Reshaping an antibody against a bacterial DUF951 protein

The starting design was an antibody Fv that sat across the strands of a bacterial DUF951 domain-containing protein, with its heavy chain making most of the contact. All structures and binding effects described here came from computational prediction, not from laboratory measurement.

The target: MIEISAPIYLGDVVEMRKPHPCGGKQWEVVRVGADIGLVCLTCGRRVLLPRRNFARGVKKFIRRGTPPPAEQQIF

The starting design: VH: QVQLQESGPGLVKPSQTLSLTCSFSGFSNSTTLLYAGWIRQPSGKGLEWLAHILGNGYAFYNPSLKSRLTISKDTSKNQVSLKITSVTAADTAVYFCARLDPDTISFYSWGQGTLVTVSS VL: DIQMTQSTSSLSASVGDRVTITCRASQSISNELNWYQQKPGKAVKLLIYWASSLQSGVPSRFSGSGSGTDYTLTISSLQQEDFATYFCQQGYNAPLTFGQGTKLEIK

Numbering runs sequentially along each chain. H: and L: mark the antibody's heavy and light chains, and target residues carry no prefix.

In the starting model, H:Y35, H:G55 and H:N56 hydrogen bonded to the target's E28. H:L33 rested against L10, H:P102 against V30, and H:Y58 and H:F60 against L41. Among the target's arginines, H:D103 formed salt bridges with R31 and R46, L:E32 and L:W50 also met R46, and L:Y92 engaged R45.

The first candidate carried H:T32->I, and its predicted binding paralleled that of the starting design. Neither threonine nor isoleucine made lasting contact from this spot in CDR-H1, the first heavy-chain binding loop. The start remained the parent sequence, meaning the best design so far and the basis for the next candidate.

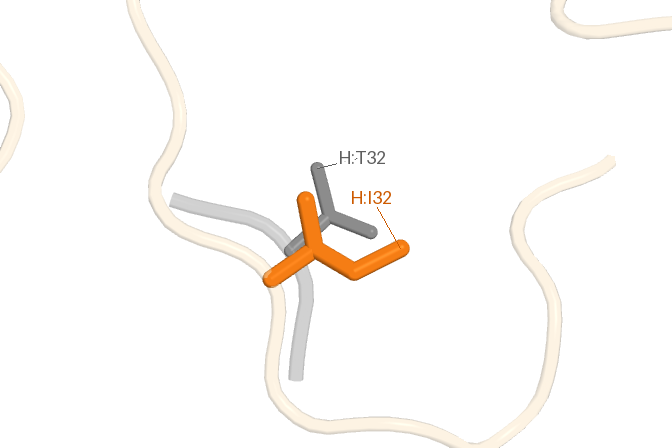
The site of H:T32->I, with the old side chain gray and the new one orange; target residues, blue in these close-ups, were too distant to draw here. Each close-up shows one of several predicted models, with close polar atoms joined by dashes; the discussion ignores those that don't recur across predictions.

Provided L:A94->M was present, the antibody's hold was predicted to tighten. The alanine in CDR-L3 had only grazed C43, whereas methionine packed against G44. Glycine leaves its backbone exposed, and a long, flexible side chain probably covered surface that alanine could not reach. The substitution joined the parent sequence.

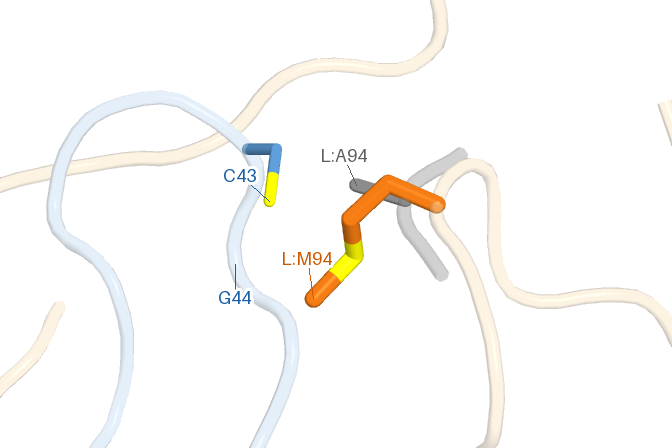
L:A94->M beside the target's C43 and G44.

Carrying L:Y92->D, the modelled complex appeared about as stable as that of the parent sequence. The CDR-L3 tyrosine had lain against R45, while aspartate offered it a salt bridge and a backbone hydrogen bond. Charged groups must shed water to pair, which may have cancelled any gain. Tyrosine stayed.

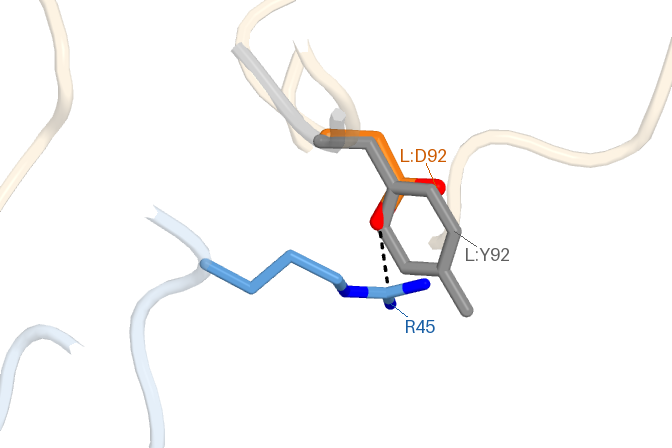
L:Y92->D beside the target's R45.

With L:Y92->P in place, the antibody roughly matched the parent sequence in predicted binding. Proline leaned on R45 as tyrosine had, suggesting that this contact needed no aromatic ring and that the loop tolerated a stiffer backbone. It was not kept.

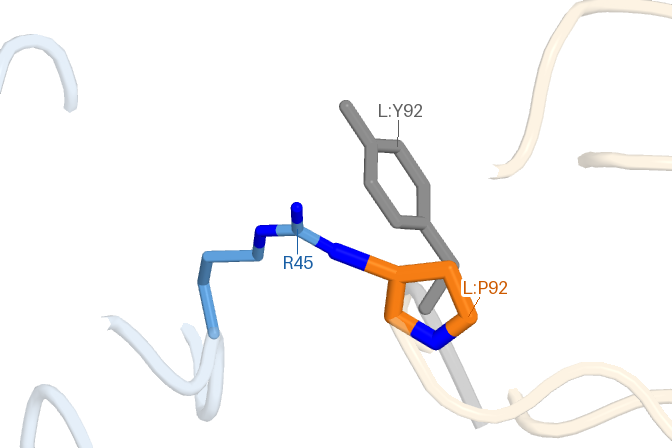
L:Y92->P with the target's R45.

The next change paired L:E32->W with L:M94->L, and the predicted effect was a far looser hold. Previously, L:E32 in CDR-L1 had bridged to R46 and L:M94 had covered G44, but this candidate could not be placed reliably on the target. Tryptophan's bulk, the lost charge or leucine's branched shape could each have contributed. Both substitutions were dropped.

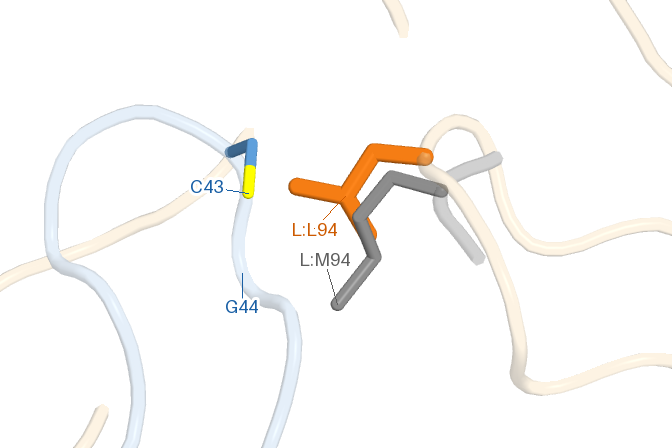
L:M94->L near the target's C43 and G44.

The H:F60->Y candidate's computed binding fell short of the parent sequence's. The CDR-H2 phenylalanine had nestled against L41, C43 and G44, and with tyrosine no dependable binding arrangement emerged. The only addition was a hydroxyl, so this patch may have lacked either room or a hydrogen-bond partner for it. Phenylalanine stayed.

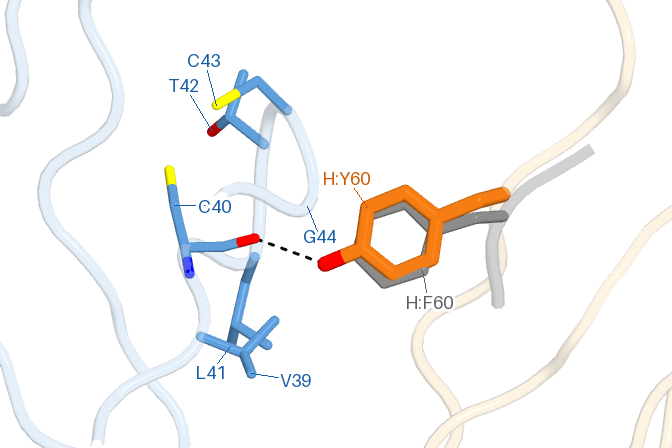
H:F60->Y beside the target's stretch from V39 to G44.

Provided H:Y58->E and H:D103->Q were both present, the hold was expected to loosen greatly. H:Y58 in CDR-H2 had touched L41 and hydrogen bonded to Q26, while H:D103 in CDR-H3 had paired with R31 and R46. The new model was too uncertain to read contacts from. Losing a ring beside leucine or a negative charge beside arginines could each have been costly, and neither substitution was carried forward.

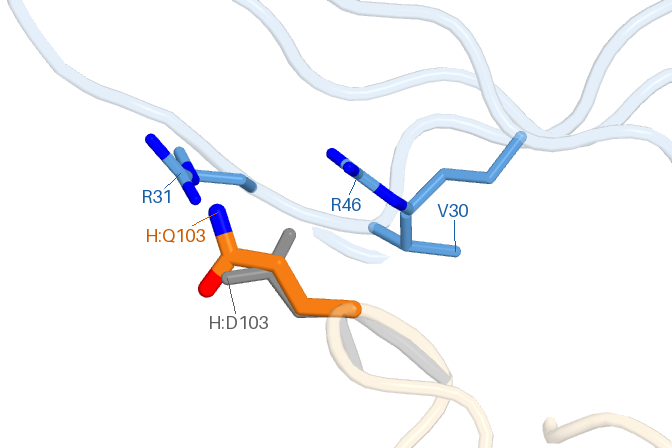
H:D103->Q with the target's V30, R31 and R46, the candidate overlaid on the earlier design's pose.

Carrying L:Y92->E, the predicted complex looked about as stable as before. Glutamate exchanged tyrosine's packing on R45 for a salt bridge, and elsewhere H:L54 picked up V39. As with aspartate, matching the arginine's charge brought no clear benefit, so the parent sequence stood.

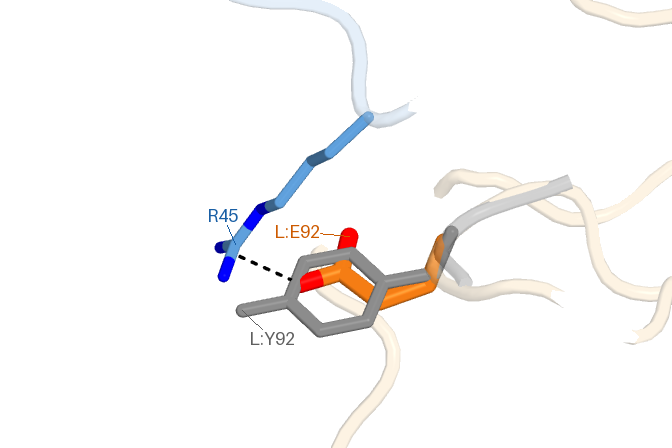
L:Y92->E next to the target's R45.

With H:T31->V and H:D101->N in place, the antibody was predicted to outperform the parent sequence. Position H:31 in CDR-H1 made no steady contact before or after, and H:101 in CDR-H3 went from none to brushing F75. Elsewhere, H:T32 settled against T66, and L:E32 lost its salt bridge to R46. These contacts did not clearly explain the gain, though the loops may have shifted. Both substitutions entered the parent sequence, their separate contributions unknown.

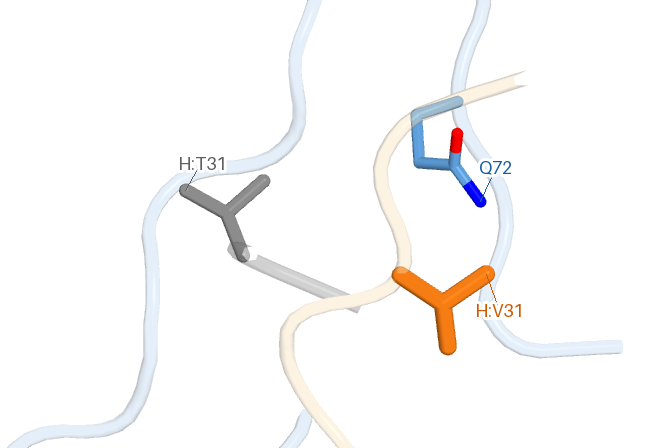
H:T31->V near the target's Q72, with the earlier antibody overlaid on the new pose.

Then came H:L33->E, whose computed effect was a much looser hold. The CDR-H1 leucine had packed against L10, G11 and I74. Glutamate kept G11 and hydrogen bonded to the side chain and backbone of T66, but gave up both hydrophobic partners. The polar bonds apparently could not repay the cost of putting a charge at a greasy patch, and leucine stayed.

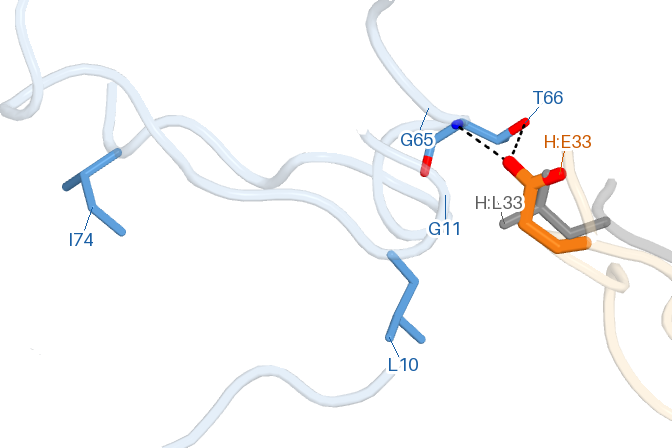
H:L33->E among the target's L10, G11, G65, T66 and I74.

The H:N29->Y candidate's predicted binding ran about level with the parent sequence's. Asparagine in CDR-H1 had skimmed Q72, and tyrosine merely skimmed Q73. The position seemed too peripheral for a larger side chain to matter, and the substitution was left behind.

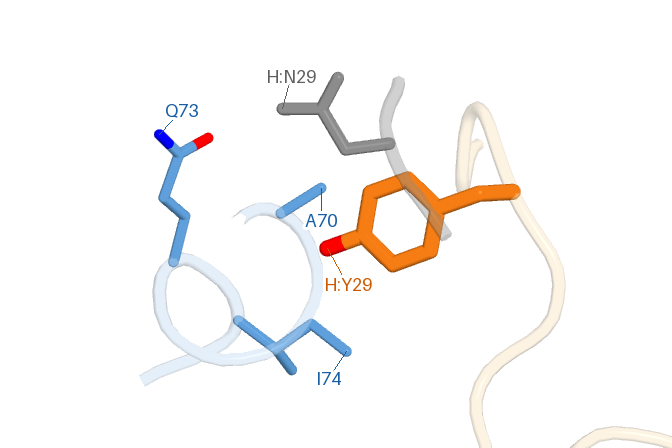
H:N29->Y near the target's A70, Q73 and I74, with the earlier antibody overlaid on the new pose.

Provided H:Y35->K and H:F60->R were present together, the grip was predicted to weaken sharply. The CDR-H1 tyrosine had hydrogen bonded to E28, and the phenylalanine had covered V39, L41, C43 and G44. No trustworthy placement was found for this candidate, and it was set aside. Arginine plausibly suited that uncharged patch poorly, as tyrosine had seemed to, but the lysine may have shared the blame.

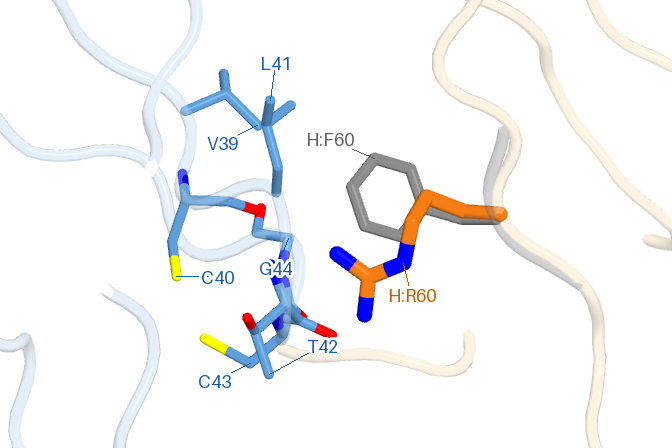
H:F60->R beside the target's V39 to G44, the candidate overlaid on the earlier design's pose.

Carrying H:N56->Q, the modelled complex appeared far more stable than that of the parent sequence. The CDR-H2 asparagine had hydrogen bonded to the G11 backbone and touched V13. Glutamine kept both, reached the R64 backbone with another hydrogen bond, packed against E28 and R63, and made a backbone hydrogen bond to E28. One extra methylene probably let the same amide span neighbouring segments of the target. Although H:T32 no longer packed against T66, this became the parent sequence.

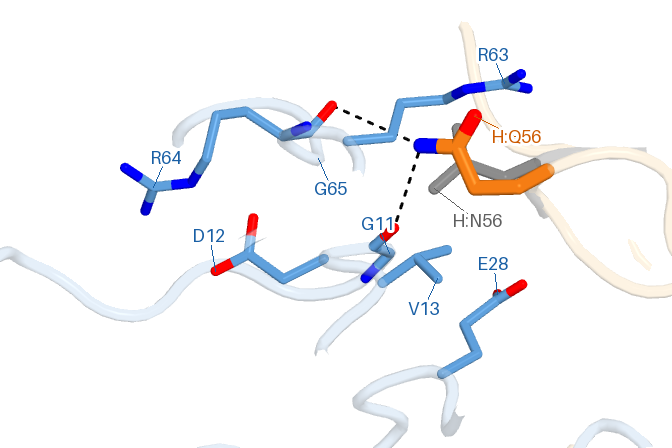
H:N56->Q among the target's G11, V13, E28, R63 and R64.

With H:F27->Y in place, the antibody about equalled the parent sequence in computed binding. Neither ring made persistent contact from this CDR-H1 position, so the hydroxyl presumably had little to help or disturb. It was not adopted.

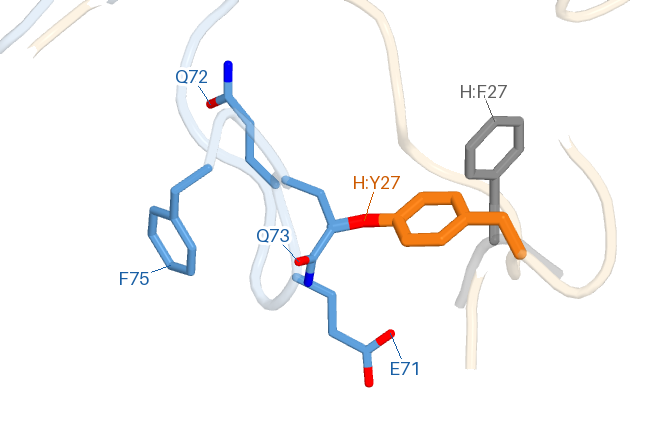
H:F27->Y with the target's E71, Q72, Q73 and F75.

Another change combined H:R99->K with L:Y92->F, leaving the predicted hold neither clearly tighter nor looser. Neither residue at H:99 in CDR-H3 steadily touched the target. At L:92, phenylalanine still lay against R45 but lacked the hydrogen bonds that tyrosine was by then making to it, consistent with a tolerant position. The parent sequence was retained.

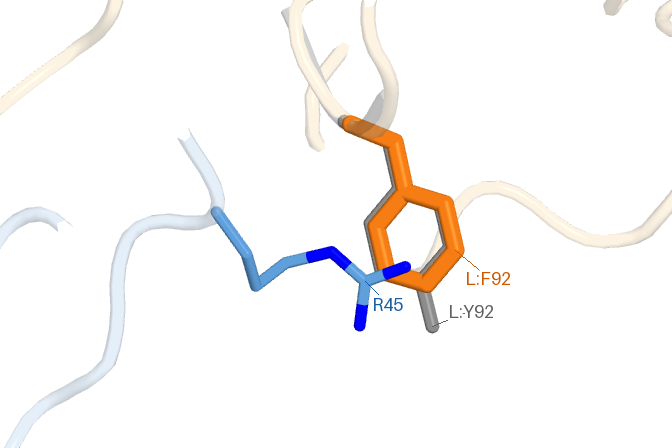
L:Y92->F alongside the target's R45.

The best design overall therefore carried L:A94->M, H:T31->V, H:D101->N and H:N56->Q. It was predicted to bind far better than the start, with a confidently modelled interface.

Its sequence: VH: QVQLQESGPGLVKPSQTLSLTCSFSGFSNSVTLLYAGWIRQPSGKGLEWLAHILGQGYAFYNPSLKSRLTISKDTSKNQVSLKITSVTAADTAVYFCARLNPDTISFYSWGQGTLVTVSS VL: DIQMTQSTSSLSASVGDRVTITCRASQSISNELNWYQQKPGKAVKLLIYWASSLQSGVPSRFSGSGSGTDYTLTISSLQQEDFATYFCQQGYNMPLTFGQGTKLEIK

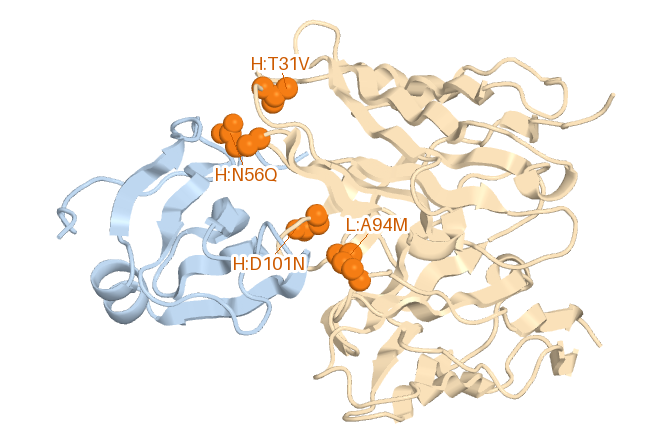
The whole final complex, with the target pale blue, the antibody pale orange and the side chains that differ from the start as orange spheres.

Against this target, the predictions favored extra reach at existing contacts: glutamine at H:56 to bond with the backbones of G11 and R64, and methionine at L:94 to cover G44. They also favored nonpolar side chains at H:33, with leucine against L10 and G11, and at H:60, with phenylalanine against L41, C43 and G44. H:V31 and H:N101 helped as a pair, for unclear reasons. H:Y35 bonding to E28, H:Y58 on L41 and the acidic H:D103 between R31 and R46 looked worth preserving, though each was changed only alongside another residue.

The predictions argued against a charge at H:33, even an added hydroxyl at H:60, and the combination of tryptophan at L:32 with leucine at L:94. They showed little to gain from offering R45 an acid at L:92, which accepted very different side chains, or from the substitutions tried at H:27, H:29 and H:32.